# Redesigning a nanobody against a DjlA domain protein

The target is a co-chaperone DjlA N-terminal domain-containing protein from a Verrucomicrobiota bacterium.

Target sequence: MPSLIKKLFGKSDASAQKDGLTQPQREAIVDLLSYCMYADNFVFLAENRFITDTVAKFDWDPKIPFDQFSVRSIANARNATESQVYRDQFLASIRDRLDTAAVKGQALELCHELFLADGARSEEEDAMLQNLRKLLE

Starting nanobody, numbered sequentially along the chain: EVQLVESGGGLVQAGGSLRLSCAASGFIDSVIDDGWYRQAPGKQRVVVASIFLEDDTRYPDSVKGRFTISRDNAKNTVYLQMNSLKPEDTAVYYCAKMVVSRGRLKFHWGQGTQVTVSS

Folding the sequences together gives this model.
Amino acid sequence: MPSLIKKLFGKSDASAQKDGLTQPQREAIVDLLSYCMYADNFVFLAENRFITDTVAKFDWDPKIPFDQFSVRSIANARNATESQVYRDQFLASIRDRLDTAAVKGQALELCHELFLADGARSEEEDAMLQNLRKLLE
Amino acid sequence: EVQLVESGGGLVQAGGSLRLSCAASGFIDSVIDDGWYRQAPGKQRVVVASIFLEDDTRYPDSVKGRFTISRDNAKNTVYLQMNSLKPEDTAVYYCAKMVVSRGRLKFHWGQGTQVTVSS
């Protein structure tokens, strides 16, 4: 199966280090994937590996240590599933940083692939994907 | 490198209890997540308990109130106390750990321990 990141960005010339994203967009994608990981209020290690594998393909800013960002992203996602106020603020921040239709589409496709990584999608995951599509549109 | 070894599985009557242990060895800078997972034959591996960071514990509804995850940091060991066991709890149980080691996130699985609950 071809990598979703490579599929979404197409095959540019030998710029494997260049992902066509800004750092706020990369951070927003990670935040969105962390949020999706809690669709059924549980963390699966297969889903965590998907996030780290996805980021390995980004031109992530080395001045922002990914391990520290990722822990904070997960904490925020966990809080967002338990508080409507945090959820609204977190999702709005994600939407604002995904600031083009192209990157919004890429982010939604990555969420779709995340849900497939842990096996068959549930009704809750389908509903979440539908709600995220409405939010980002 | 980090190795995880589960123990404490076995055969138990429905309604009984078991305590699983997951001993970690190797160098760890910090622990991000500890979890217990189970896999019944022909099914996918699913989470049954997790601790995020120091004390954010979560359980699926199927085991909530019956299973308890805990840590003993002095022994580098994570436990799963399983009470009121049911035949549907029969599975291979795995521990897993997300750690930071030398600035990188790493994921580790144990080898698994069989739990069989007879009616």

Every structure here is a computed model of the two proteins together, and every binding outcome is predicted from those models rather than measured.

1. What happens with F52Y/R58G in the binder's CDR2 loop, together with V100T in CDR3? Predicted affinity decreases sharply. In the starting design, binder Phe52 rests against target Ile74, Ala75 and Arg78, while binder Arg58 forms a salt bridge with target Glu82 and a hydrogen bond to the backbone of target Arg78. Binder Val100 only grazes target Asp67. The variant cannot be placed reliably on the target. Disturbing two well-connected CDR2 residues is a likely cause, though this round cannot separate the three replacements.

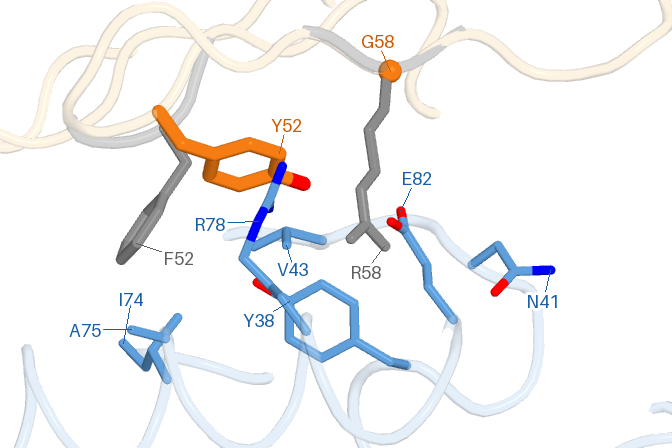
F52Y/R58G laid onto the earlier pose near target Ile74, Arg78 and Glu82, with old side chains gray, new ones orange and target residues blue. Dashes in these pictures mark polar contacts in a single prediction; the discussion ignores those that don't recur across predictions.

2. How does M98L, in CDR3, compare with the starting design? It decreases predicted affinity. Binder Met98 makes only glancing contact with target Leu45 and Asn48, and with leucine there the model finds no dependable binding position. Leucine is also hydrophobic, but shorter and branched. Such faint contacts do not explain the loss.

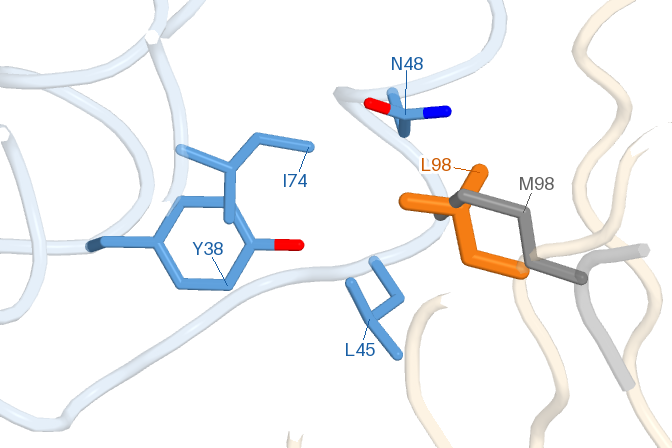
M98L beside target Tyr38, Leu45, Asn48 and Ile74.

3. What does F52Y do on its own? Predicted affinity decreases steeply. Tyrosine adds just a hydroxyl to the binder ring that lies against target Ile74, Ala75 and Arg78, yet the complex becomes uncertain. This largely nonpolar patch of helix may offer the hydroxyl neither room nor a hydrogen-bond partner. The replacement could have been enough to sink round 1, although that does not clear its companions.

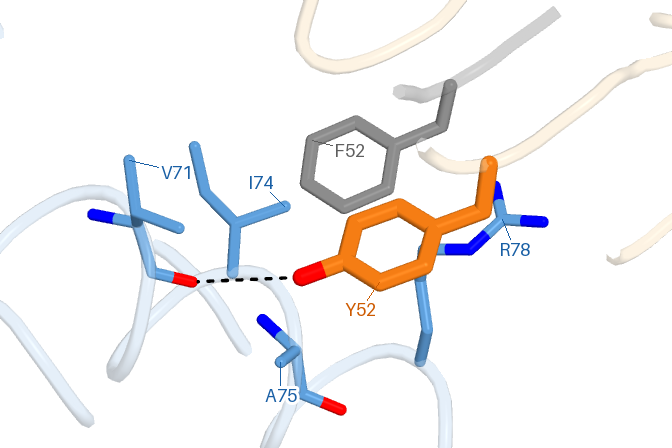
F52Y beside target Val71, Ile74, Ala75 and Arg78.

4. What comes of D56Y, which trades a CDR2 acid for an aromatic ring? The result is a large decrease in predicted affinity. Binder Asp56 holds target Arg78 through a salt bridge and a backbone hydrogen bond, whereas the tyrosine variant has no well-defined placement. Losing the negative charge beside that arginine is a plausible reason, and the added bulk may contribute.

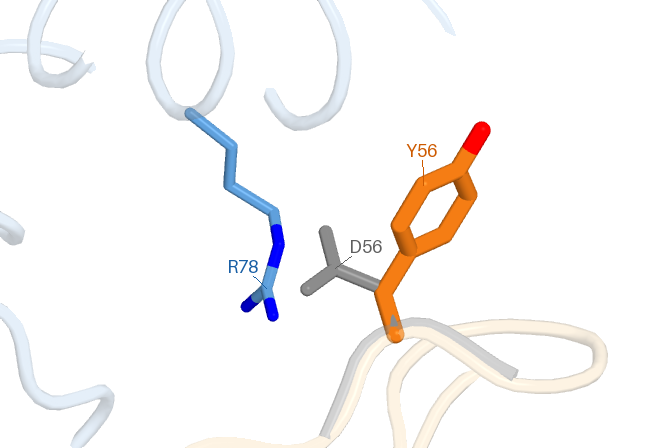
D56Y laid onto the earlier pose, next to target Arg78.

5. How does the binder respond to D33T/Y59F/F107Y, one replacement in each CDR? Its predicted affinity decreases greatly. Binder Asp33 and Tyr59 have no consistent target contact at this stage, but binder Phe107 nestles among target Leu45, Asn48, Arg49 and Thr52. The new complex is too uncertain to read. An extra hydroxyl in the close quarters of position 107 is one suspect, but the other two changes could act through loop shape.

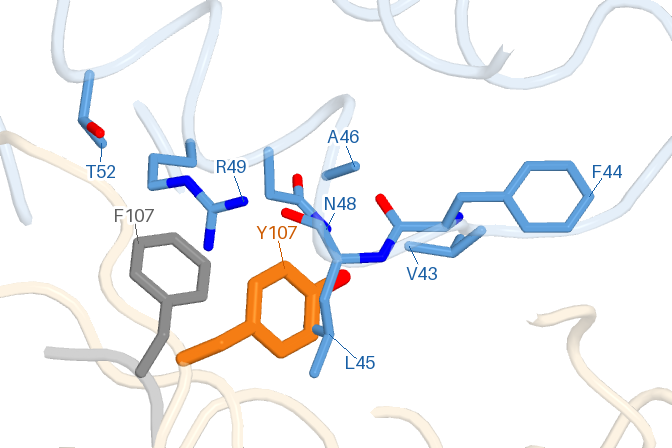
F107Y laid onto the earlier pose, among target Leu45, Asn48, Arg49 and Thr52.

6. What is the effect of G103S, in CDR3? Predicted affinity increases, and this becomes the best design so far. Binder Gly103 brushes target Asp67, whereas the serine lightly meets target Thr52 and Phe66, and the nanobody shifts on the target. Binder Val100 now leans on target Asp67, and binder Leu105 gains a backbone hydrogen bond with target Thr52. In exchange, binder Tyr37 loses its hydrogen bond to the backbone of target Val43, and binder Val47 and Ala96 lose their packing against target Phe42 and Leu45, respectively. Serine is less flexible than glycine, so it may help more by shaping the loop than through its own contacts.

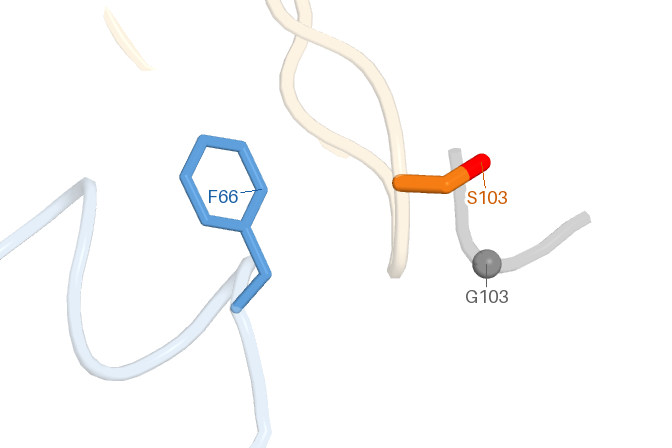
G103S near target Phe66, with the old binder laid onto the new pose.

7. With Ser103 kept, what follows from D33E in CDR1 and M98L/F107T in CDR3? Predicted affinity increases, and all three are carried forward. In the shifted pose, binder Asp33 already has a salt bridge to target Arg78. The longer glutamate keeps it and also reaches target Tyr38, adding packing and a hydrogen bond. Binder Phe107 lies against target Asn48, while threonine hydrogen bonds to that residue and contacts target Leu45. Binder position 98 stays in light contact, keeping target Tyr38 and Ile74 and exchanging Met37 for Asn48. The new hydrogen bonds may explain the gain, but no replacement is isolated. M98L was unfavorable alone in round 2, so its effect either depends on context or is outweighed here.

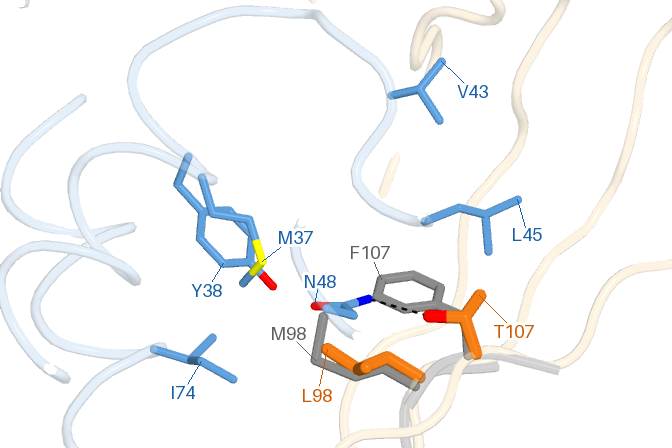
M98L/F107T with target Tyr38, Leu45, Asn48 and Ile74.

8. Where do D56P/T57D in CDR2 and R104P in CDR3 take the design? They decrease predicted affinity and are dropped. Proline at binder position 56 gives up the salt bridge and backbone hydrogen bond with target Arg78, and position 57 loses its faint contact with the same residue. Binder Pro104 sits against target Thr52, as the arginine does. Elsewhere, binder Leu105 gains a backbone hydrogen bond with target Asp67, but binder Glu33, Gln44 and Leu105 lose packing against target Tyr38, Phe42 and Ile51, respectively. The lost hold on target Arg78 is a likely contributor, in line with round 4.

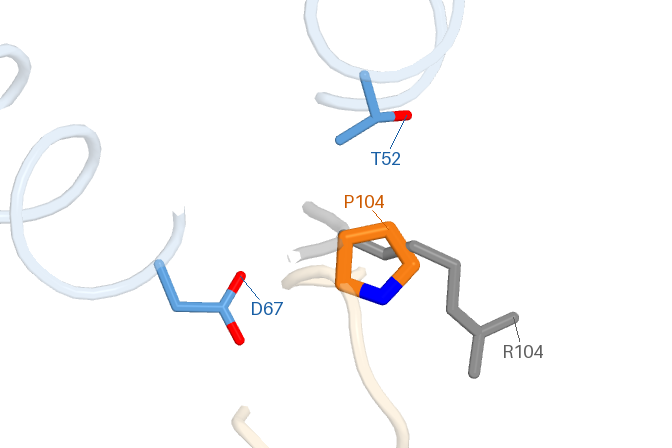
R104P with target Thr52 and Asp67.

9. What about S30N/R102N, which puts an asparagine in both CDR1 and CDR3? An increase in predicted affinity makes this the best design so far. Binder position 30 has no lasting target contact before or after, and position 102 keeps its backbone hydrogen bond with target Asp67. The contacts do not explain the gain, and either replacement could be responsible. Both stay in.

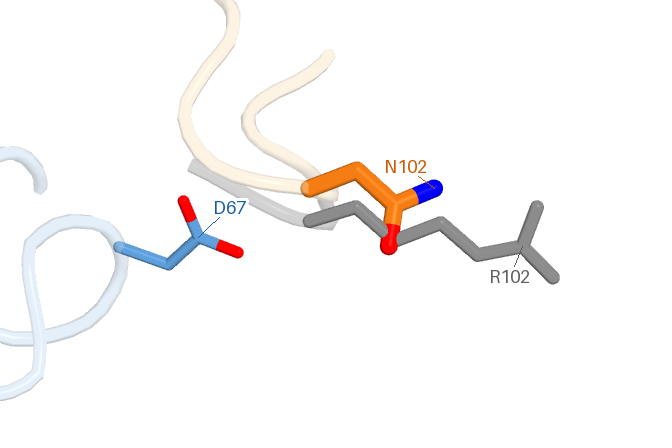
R102N next to target Asp67.

10. What does I32V, which shortens a CDR1 side chain by one carbon, do? Predicted affinity is essentially unchanged, and isoleucine stays. Binder Ile32 sits snugly against target Val71, which valine only just reaches, and binder Ser103 loses its packing against target Phe66. This hydrophobic contact seems to tolerate a little slack.

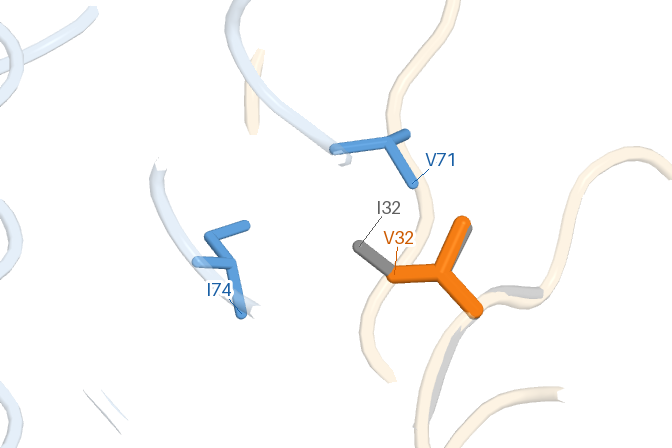
I32V beside target Val71 and Ile74.

11. How do T57Q/R58H in CDR2 and T107K in CDR3 fare together? Predicted affinity decreases by a wide margin. In the best design so far, binder Arg58 lies along target Arg78 and Glu82, hydrogen bonds to target Asn79 and the Arg78 backbone, and pairs its charge with Glu82. Binder Thr107 hydrogen bonds to target Asn48, and binder Thr57 skims target Arg78. No trustworthy arrangement emerges for the variant. Histidine, shorter and mostly neutral, probably cannot reproduce the arginine's network, and a long, charged lysine may fit poorly at 107. The blame cannot be divided.

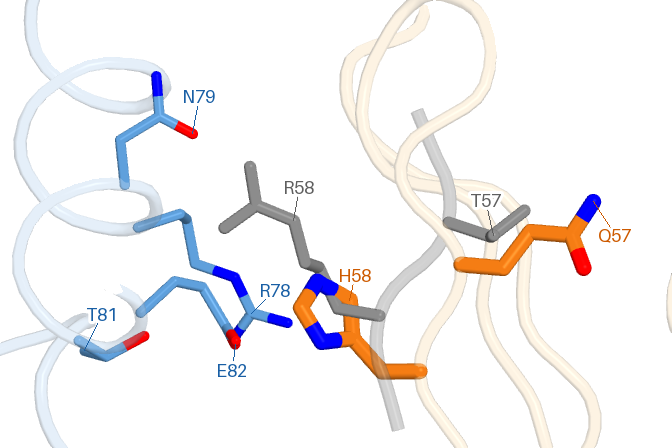
T57Q/R58H with target Arg78, Asn79, Thr81 and Glu82.

12. What results from D56N in CDR2 combined with L98I in CDR3? There is a large decrease in predicted affinity. The nanobody adopts a different pose, in which binder Asn56 has neither of the aspartate's bonds to target Arg78 and only brushes target Asn79 and Glu82. Binder Ile98 loses leucine's light contacts with target Tyr38, Asn48 and Ile74. Asparagine is about the size of aspartate but neutral, which suggests that charge matters at 56, although the change at 98 may share responsibility.

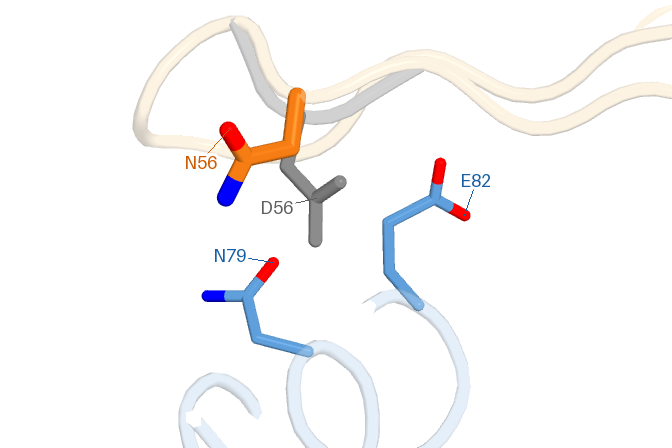
D56N near target Asn79 and Glu82, with the old binder laid onto the new pose.

13. What if F52N puts a small polar side chain in place of the CDR2 ring? Predicted affinity decreases sharply. Binder Phe52 still covers target Ile74, Ala75 and Arg78 in the best design so far, and with asparagine the model cannot settle on a complex. Taken with round 3, this suggests that the patch prefers a sizable, wholly nonpolar partner.

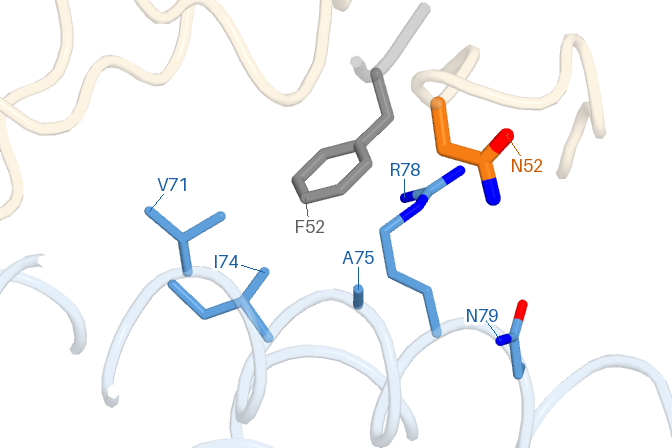
F52N with target Ile74, Ala75, Arg78 and Asn79.

14. How does E33V, in CDR1, turn out? Predicted affinity decreases. Valine finds a contact with target Phe44 but gives up glutamate's salt bridge to target Arg78, along with its hydrogen bond and packing with target Tyr38. Binder Leu98 gains packing against target Asn48 as binder Leu105 loses it, and binder Gln44 no longer rests on target Phe42. The new hydrophobic contact apparently does not repay the lost polar ones.

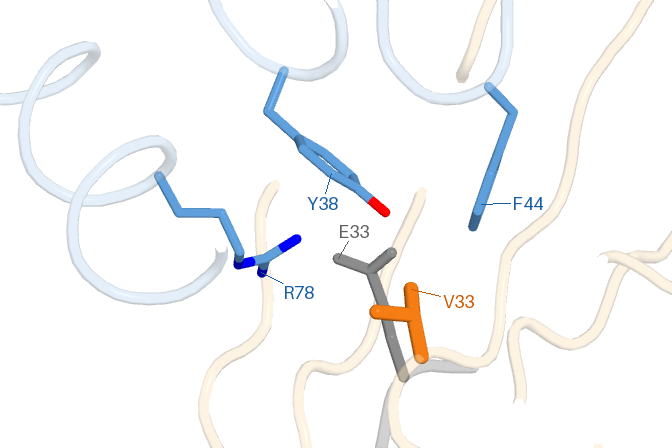
E33V among target Tyr38, Phe44 and Arg78.

15. What happens when L98E brings a negative charge into CDR3? A steep decrease in predicted affinity follows. Binder Leu98 is only loosely in touch with target Tyr38, Asn48 and Ile74, yet the glutamate variant has no reliable binding position. One reading is that this partly hydrophobic space would strip water from the charge without offering it a partner. Even a lightly engaged position can be selective about chemistry.

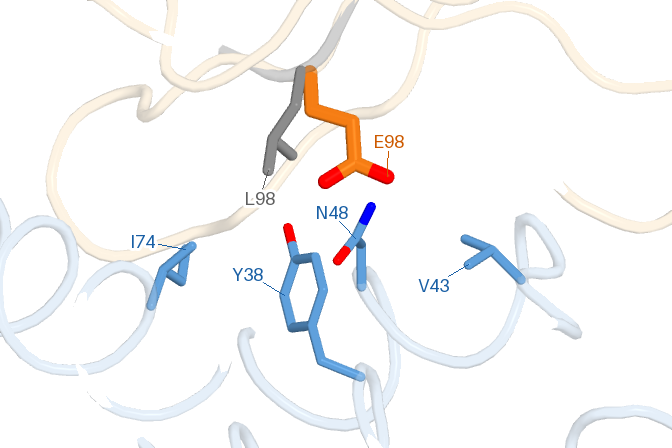
L98E laid onto the earlier pose, near target Tyr38, Val43, Asn48 and Ile74.

16. What do the larger aromatic side chains of I32W/F52Y/D56W do in CDR1 and CDR2? They greatly decrease predicted affinity. Beforehand, binder Ile32 meets target Val71, binder Phe52 covers the patch around target Ala75, and binder Asp56 pairs with target Arg78. Afterward, the complex is too uncertain to assign contacts. F52Y was already damaging alone and the charge at 56 is gone again, so this round says little about tryptophan at 32.

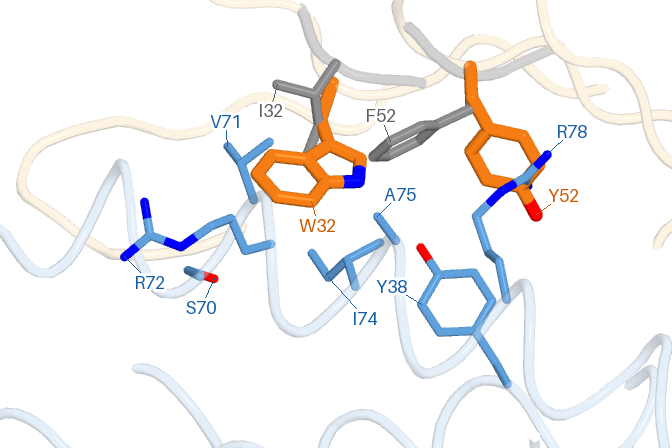
I32W/F52Y laid onto the earlier pose, by target Val71, Ile74, Ala75 and Arg78.

17. How does the design fare with F52L in CDR2 and S101G/S103G in CDR3? Its predicted affinity decreases heavily. Binder Leu52 keeps contact with target Ala75 and Arg78 but not Ile74, which binder Ile32 picks up. Binder position 101 still grazes target Asp67. Binder Gly103 retains the backbone hydrogen bond with that aspartate but loses serine's packing against target Phe66, and binder Leu105 loses its own against target Asn48 and Phe66. Poorer coverage at 52 and a floppier CDR3 could both contribute.

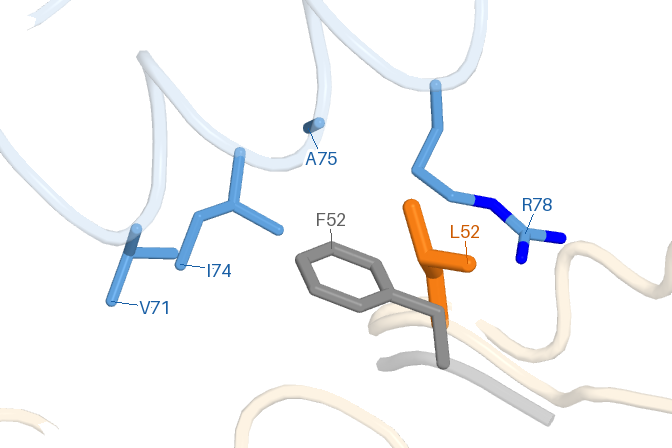
F52L beside target Val71, Ile74, Ala75 and Arg78.

The best design overall comes from round 9 and carries S30N/D33E/M98L/R102N/G103S/F107T. Its predicted affinity is far higher than that of the starting nanobody, and its interface is modeled with confidence.

Final sequence: EVQLVESGGGLVQAGGSLRLSCAASGFIDNVIEDGWYRQAPGKQRVVVASIFLEDDTRYPDSVKGRFTISRDNAKNTVYLQMNSLKPEDTAVYYCAKLVVSNSRLKTHWGQGTQVTVSS

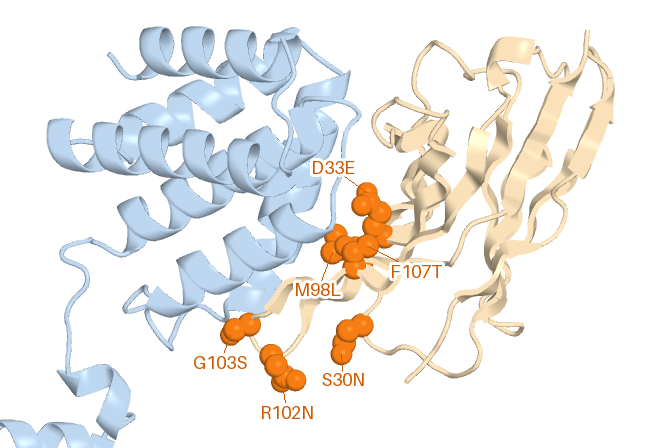
The whole final complex, with the target pale blue, the binder pale orange and side chains that differ from the start as orange spheres.

The predictions favor a binder that surrounds target Arg78. Acidic side chains at binder positions 33 and 56 form salt bridges with it, and glutamate at 33 also reaches target Tyr38. Binder Ser50 adds a hydrogen bond to the same arginine, while binder Arg58 engages its backbone along with target Asn79 and Glu82. Beside this polar network, phenylalanine is favored at binder position 52 to cover target Ile74 and Ala75, and isoleucine or valine serves at 32, facing target Val71.

In CDR3, the models favor serine over glycine at 103, beside target Phe66, in a loop that makes backbone hydrogen bonds with target Asp67 and Thr52. Binder Leu105 supplies packing against target Asn48, Ile51 and Phe66. Threonine at 107 offers target Asn48 a hydrogen bond, though its benefit is seen only alongside other replacements. The binder's framework completes the interface, with Tyr37, Gln44, Val46 and Val47 along the target loop from Asn41 to Val43, and binder Trp109 against target Leu45.

The predictions argue against a polar side chain at binder position 52, valine in place of the acid at 33, and a negative charge at 98. Every variant that gives up Asp56 or Arg58 also loses predicted affinity, as does the one that adds glycines to CDR3, although most of that evidence comes from combined replacements.